# Tuning a minibinder against YaaA, one side chain at a time

The target is the S4 domain-containing protein YaaA from Bacillota.

Target sequence: MAEEIVTIHTEYITLDAFLKWAGVVQTGGQAKALIASGRVSVNGEPERRRGRKLRPGDRVRLEGGGEWLIRREGE

Starting minibinder sequence: SRRAEARLFRVADGLMAEIERVARRHRLSRRESMALELAALLILDDAGDAQGLSEEAIDRVNDHLTEAFERFMAQQ

The predicted pose of the binder on its target:
């Protein structure tokens, strides 16, 4: 599966904001439900906290869906 | 503390009011408005952390902002 690179301009982005920004979900409520289901992993571990801070180098995976690598602009 | 959390809720309300004002005045796209929401969420996260609030308390405040933002976007 091809890993999609997502570039951020800030020190971090929260997991729920990331899912909205990446177009995985349309609303914060959808993001929250998806994360709470346990089907979203960060660095290989299921993440259930919507406010999980994602930083350059973090990998996000959706069960049965995509995989993303967080990068900093210019890195 | 309950006082710090209450202050952060008021900051969130103020940030949301500014997002609405700017988005309406400049007719921002959905994507542009989301960028403002993201900036506001980072401000709240940083302020809450600086005040020693728990992650759960910060999440409650951020949920509050996000819900208000989604109501605003639904009205557009």
């Amino acid at each position: 599966m091809a890993e999609e690179i997502v570039t951020i301009h800030t020190e971090y982005i929260t997991l729920d904001a990331f899912l909205k920004w990446a177009g995985v979900v349309q609303t914060g409520g959808q993001a929250k439900a998806l994360i709470a289901s346990g089907r979203v992993s960060v660095n290989g571990e299921p993440e259930r906290r919507r406010g999980r801070k994602l930083r350059p180098g973090d990998r996000v995976r959706l069960e049965g869906g995509g995989e993303w690598l967080i990068r900093r602009e210019g890195e | 503390s309950r006082r710090a959390e209450a202050r952060l809720f008021r900051v969130a309300d103020g940030l949301m009011a500014e997002i609405e004002r700017v988005a309406r005045r400049h007719r921002l796209s959905r994507r542009e408005s989301m960028a403002l929401e993201l900036a506001a969420l980072l401000i709240l996260d940083d302020a809450g952390d600086a005040q020693g609030l728990s992650e759960e308390a910060i999440d409650r405040v951020n949920d509050h902002l996000t819900e208000a933002f989604e109501r605003f976007m639904a009205q557009q």

Nothing here has been assayed: every structure and every effect on binding is a model's prediction.

## 1. Aspartate 45 to glutamate

In the starting design, our first template, Asp45 on helix 2 rests against the target's Tyr12, hydrogen bonds to it, and forms a salt bridge with Lys53. Does lengthening it to glutamate hurt binding?

No, it is predicted to help, and this variant becomes the template. Glu45 gives up those contacts and lies against the target's Thr14, a trade that does not obviously explain the gain.

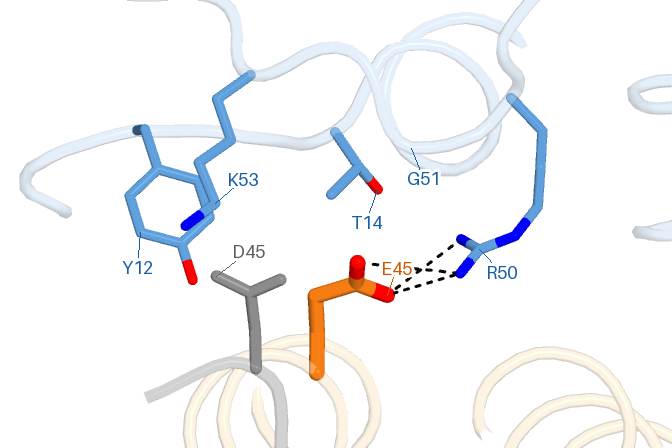
Aspartate 45 (gray) to glutamate (orange), with target residues Tyr12, Thr14, Arg50, Gly51 and Lys53 in blue. Dashes in these pictures mark polar contacts in a single prediction; the description keeps to bonds found in a majority of the models.

## 2. Leucine 38 to glutamate

The binder's Leu38, on helix 2, nestles against the target's Ala17 and Trp21. Does glutamate here improve binding?

No, predicted binding is far worse, so leucine stays. The model cannot place the variant reliably on the target. A likely reason is that a carboxylate pressed into this nonpolar patch would shed water with little to compensate.

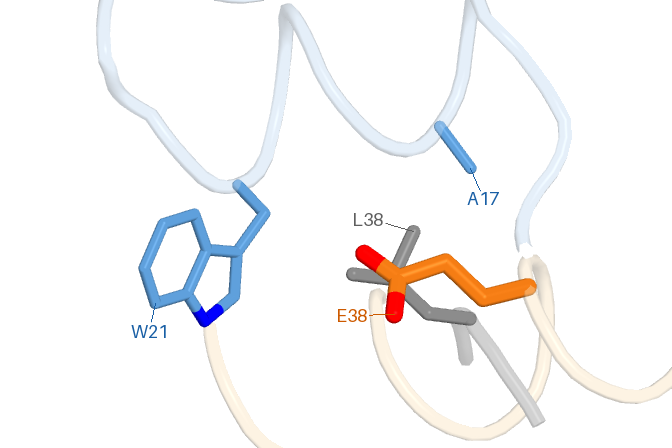
Leucine 38 to glutamate, beside the target's Ala17 and Trp21.

## 3. Aspartate 49 to glutamate

Further along helix 2, Asp49 forms a salt bridge with the target's Lys53. Would glutamate make a better binder?

Probably not; predicted binding looks about the same, and the template keeps aspartate. Glu49 makes the same bridge, suggesting that the flexible lysine can meet an acid of either length.

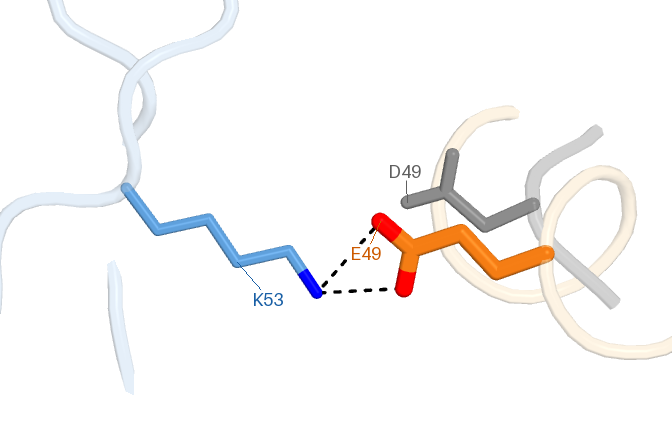
Aspartate 49 to glutamate, with the target's Lys53.

## 4. Methionine 34 to valine

Met34 on helix 2 lies against the target's Trp21. How does binding shift, if at all, with valine in its place?

It shifts downward in the prediction, and the mutation is dropped. No dependable bound arrangement emerges. Valine is short and branches close to the backbone, so it may fail to cover the tryptophan ring as methionine does.

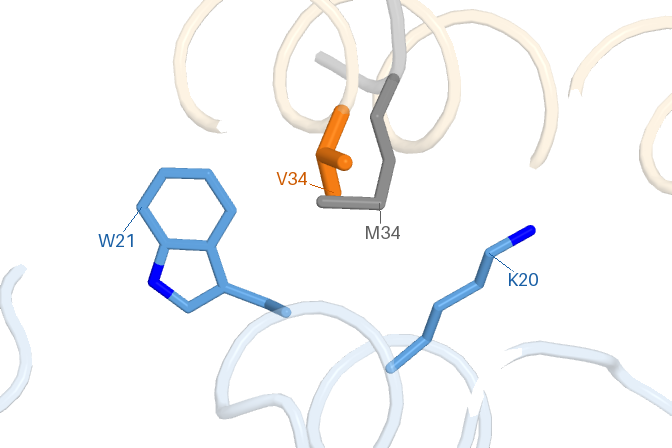
Methionine 34 to valine, near the target's Lys20 and Trp21.

## 5. Asparagine 62 to glutamate

On helix 3, Asn62 only grazes the target's Arg50. Is there any harm in making it glutamate?

Yes, predicted binding suffers, so asparagine remains. Glu62 merely brushes the target's Gly51, while the binder's Asp59 loses its salt bridge with Arg50. Another acid on this already acidic stretch may disturb an existing pairing without supplying its own.

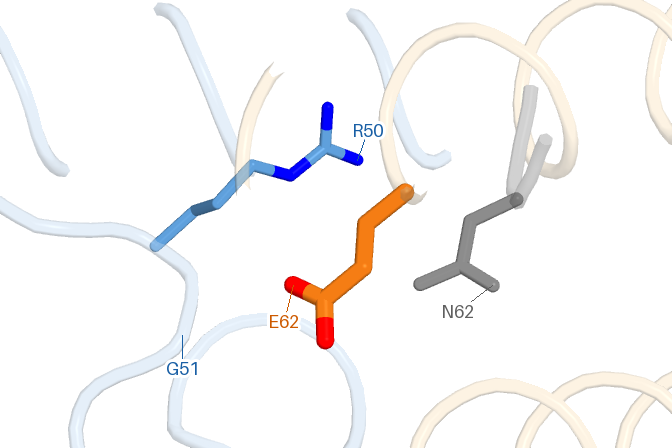
Asparagine 62 to glutamate, with the target's Arg50 and Gly51.

## 6. Glutamate 37 to valine

Glu37 on helix 2 makes a salt bridge with the target's Lys20. Does valine give a tighter hold?

No, the modelled binding is much weaker, and the template is unchanged. The variant's position on the target is uncertain. Valine has no charge to offer Lys20, and losing that pairing plausibly accounts for the drop.

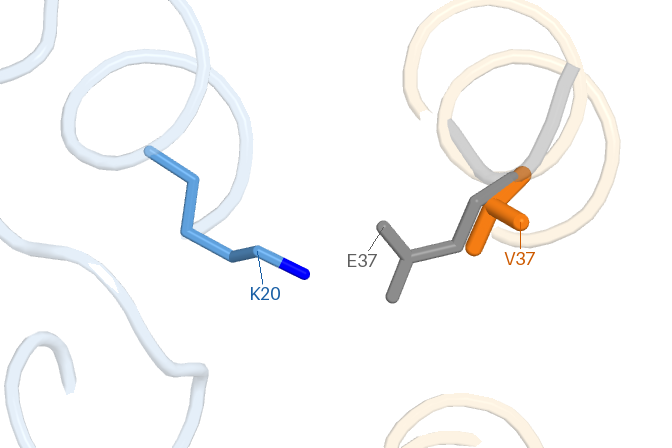
Glutamate 37 to valine, overlaid on the template's pose, with the target's Lys20.

## 7. Leucine 38 to tyrosine

The binder's Leu38 still sits against the target's Ala17 and Trp21. Would an aromatic tyrosine serve better?

Probably not; the prediction looks worse, and leucine is kept. With no trustworthy placement for the variant, we can only infer that a rigid ring with a polar tip fits poorly here. Taken with the glutamate result, this suggests that both shape and nonpolar character matter.

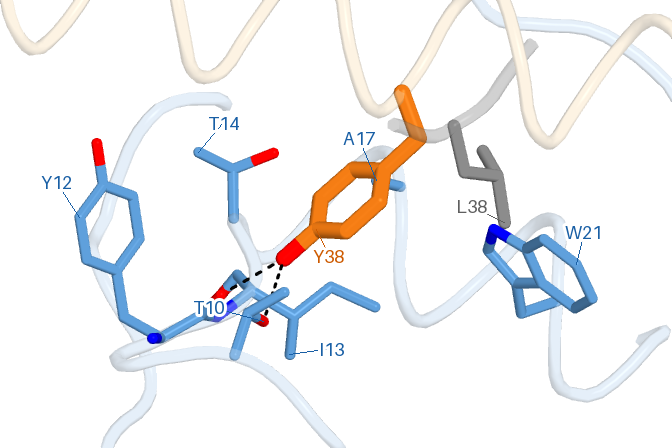
Leucine 38 to tyrosine, among target residues including Tyr12, Ile13, Ala17 and Trp21.

## 8. Glutamate 37 to histidine

The template's Glu37 pairs with the target's Lys20. Which way does binding move, if at all, with histidine?

Predicted binding falls steeply, so glutamate stays. The model settles on no convincing complex. Histidine is polar but, like valine, lacks a negative charge, which points to charge as the likely requirement opposite this lysine.

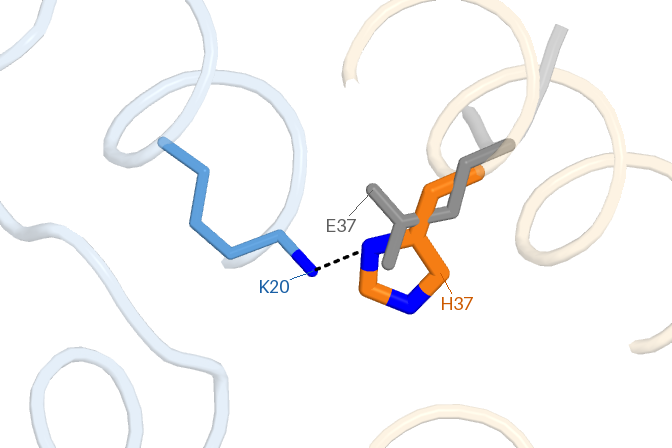
Glutamate 37 to histidine, beside the target's Lys20.

## 9. Alanine 39 to aspartate

Ala39 on helix 2 has no consistent contact with the target. Does putting aspartate there hurt binding?

No, it is predicted to help greatly, and the mutation joins Glu45 in the template. Asp39 hydrogen bonds to the target's His9, and the binder's Leu38 now touches that histidine too. The carboxylate seems to put an idle position to work, drawing a target loop further into the interface.

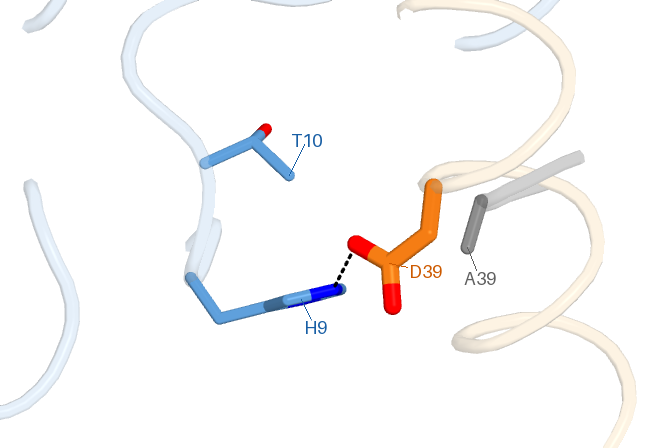
Alanine 39 to aspartate, with the target's His9 and Thr10.

## 10. Methionine 34 to isoleucine

In the updated template, Met34 still leans on the target's Trp21. Does isoleucine strengthen binding?

No, computed binding is far worse, and methionine is retained. Ile34 touches the target's Lys20 and Trp21, and the binder's Leu38 gains contact with Ala17, so the contacts alone do not explain the loss. As with valine, branching near the backbone may fit awkwardly.

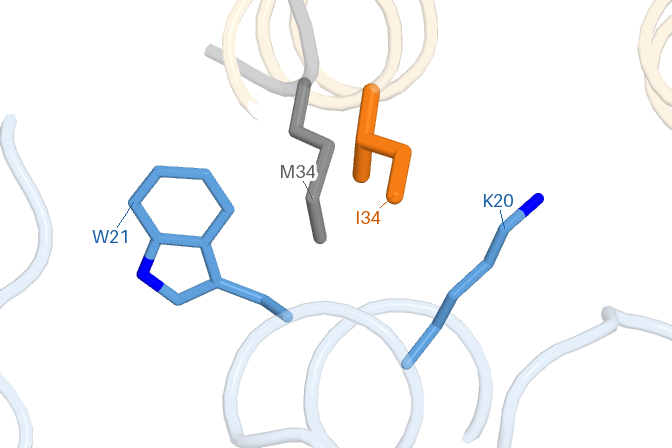
Methionine 34 to isoleucine, next to the target's Lys20 and Trp21.

## 11. Methionine 34 to glutamine

The binder's Met34 meets the target's Trp21 with a long, flexible side chain. What happens to binding with glutamine, which has similar reach?

It drops sharply in the prediction, leaving the template as it is. Gln34 still touches Trp21. Elsewhere, the binder's Glu45 loses a salt bridge to Arg50 and rests on Lys53, while its Glu55 and Asp59 gain contacts with the target's Arg49. A polar amide may suit the ring less well than methionine's thioether, though the other shifts blur the cause.

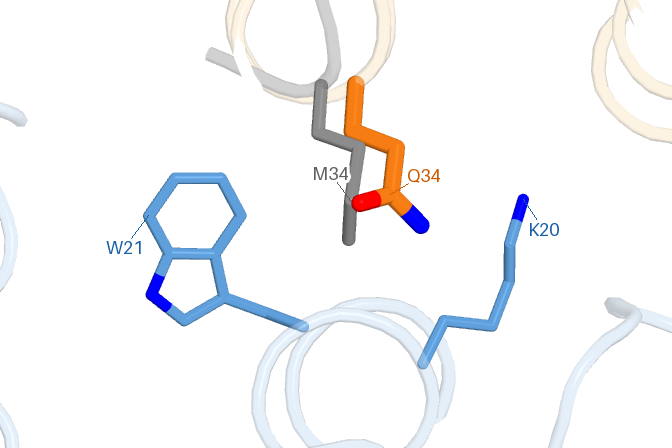
Methionine 34 to glutamine, with the target's Lys20 and Trp21.

## 12. Methionine 34 to glutamate

The target's Lys20 lies near the spot where the binder's Met34 touches Trp21. Would glutamate at position 34 improve the design?

Probably not; predicted binding looks far worse, and methionine stays. The variant finds no well-defined seat on the target. Any attraction to the lysine is presumably outweighed by the cost of setting a charge against the tryptophan.

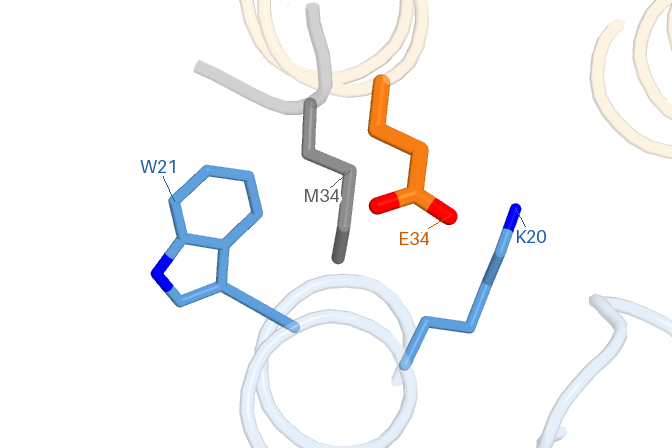
Methionine 34 to glutamate, beside the target's Lys20 and Trp21.

## 13. Glutamate 70 to tyrosine

Glu70 on helix 3 forms a salt bridge with the target's Lys20, lies against Thr27 and hydrogen bonds to the backbone of Gly28. Does tyrosine cost any binding?

Yes, predicted binding suffers badly, and the mutation is set aside. The modelled complex is too uncertain to read. Tyrosine is bulky and neutral, so it probably cannot replace a carboxylate that serves both a lysine and a backbone amide.

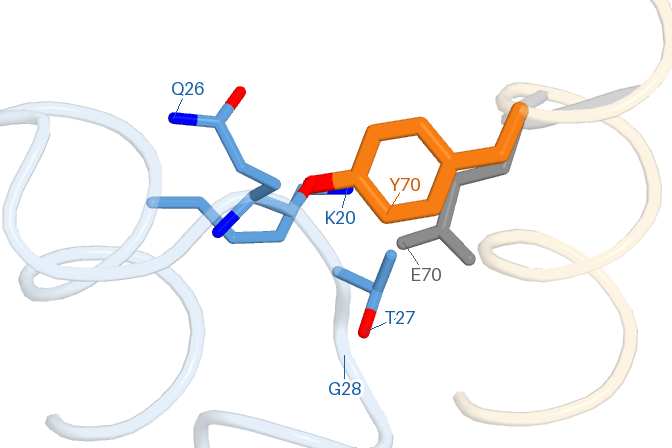
Glutamate 70 to tyrosine, overlaid on the template's pose, with the target's Lys20, Gln26, Thr27 and Gly28.

## 14. Glutamate 70 to valine

The template's Glu70 thus keeps its links to the target's Lys20, Thr27 and Gly28. Does a compact valine bind better?

No, binding is expected to be much worse, and glutamate remains. Again the binder cannot be positioned with confidence. Since small and large replacements both fare badly, losing the carboxylate is a likelier cause than crowding.

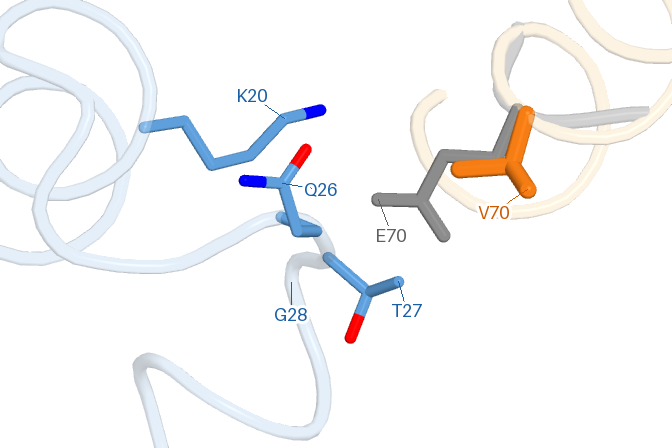
Glutamate 70 to valine, superimposed on the template's pose, near the target's Lys20, Gln26, Thr27 and Gly28.

## 15. Alanine 35 to asparagine

Ala35 on helix 2 touches the target's Trp21 and makes a backbone hydrogen bond with His9. Would asparagine be an improvement?

Probably not; it looks far worse in the prediction, so alanine stays. Asn35 keeps the Trp21 contact but loses the bond to His9. The larger side chain may prevent the helix from approaching closely enough.

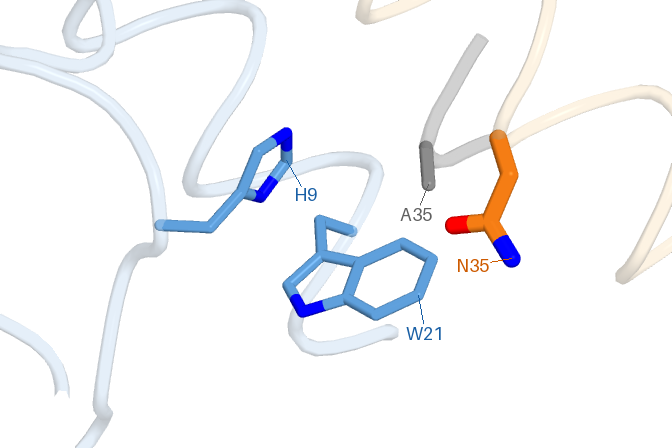
Alanine 35 to asparagine, with the target's His9 and Trp21.

## 16. Glutamate 45 to threonine

In the current template, Glu45 lies against the target's Tyr12 and Thr14 and forms a salt bridge with Arg50. How does binding shift, if at all, with threonine?

Predicted binding shifts strongly upward, and this variant becomes the template. Thr45 keeps only the Tyr12 contact. The binder's Asp63 now pairs with Arg50, although it also comes close to the target's similarly charged Asp16. Perhaps a small neutral residue sits comfortably against Tyr12 and leaves the arginine to a better-placed partner.

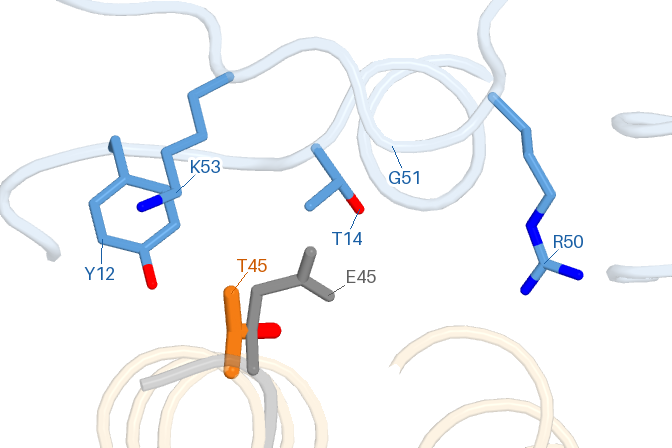
Glutamate 45 to threonine, with the target's Tyr12, Thr14, Arg50, Gly51 and Lys53.

## What YaaA wants from a binder

The best design comes from trial 16: SRRAEARLFRVADGLMAEIERVARRHRLSRRESMALELDALLILTDAGDAQGLSEEAIDRVNDHLTEAFERFMAQQ

It differs from the start by alanine 39 to aspartate and aspartate 45 to threonine. It is predicted to bind far better, and its interface is modelled with confidence.

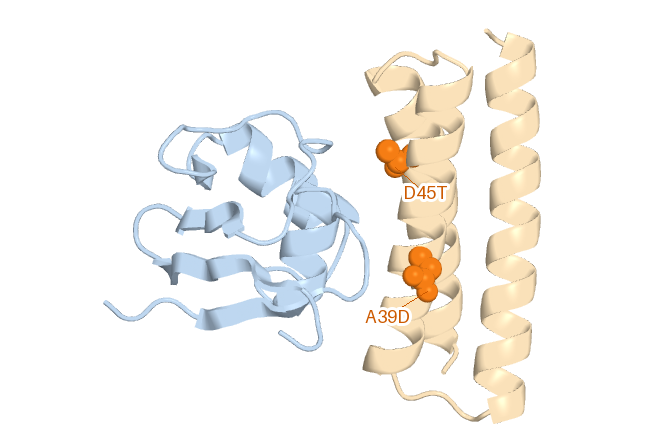
The final complex, with the target in pale blue, the binder in pale orange and the changed side chains, Asp39 and Thr45, as orange spheres.

The predictions favor a snug nonpolar patch on helix 2 around the target's Trp21: flexible methionine at 34, small alanine at 35 and leucine at 38. Beside it, they favor aspartate at 39 to hydrogen bond with the target's His9, and threonine over either acid at 45, against Tyr12.

Around this patch, binder acids meet the target's positive charges. Glu37 and Glu70 appear especially important, both pairing with Lys20, while either acid at 49 serves for Lys53. The binder's Glu55, Asp59 and Asp63 add further salt bridges, and its Arg31 and Leu42 add packing, though no trial tests them directly.

The predictions disfavor polar or branched replacements for Met34, glutamate or tyrosine at 38, asparagine at 35, an extra acid at 62 and removal of the charge at 37 or 70. Additional contacts do not always help: the favored side chain is the one whose shape and chemistry match the surface opposite it.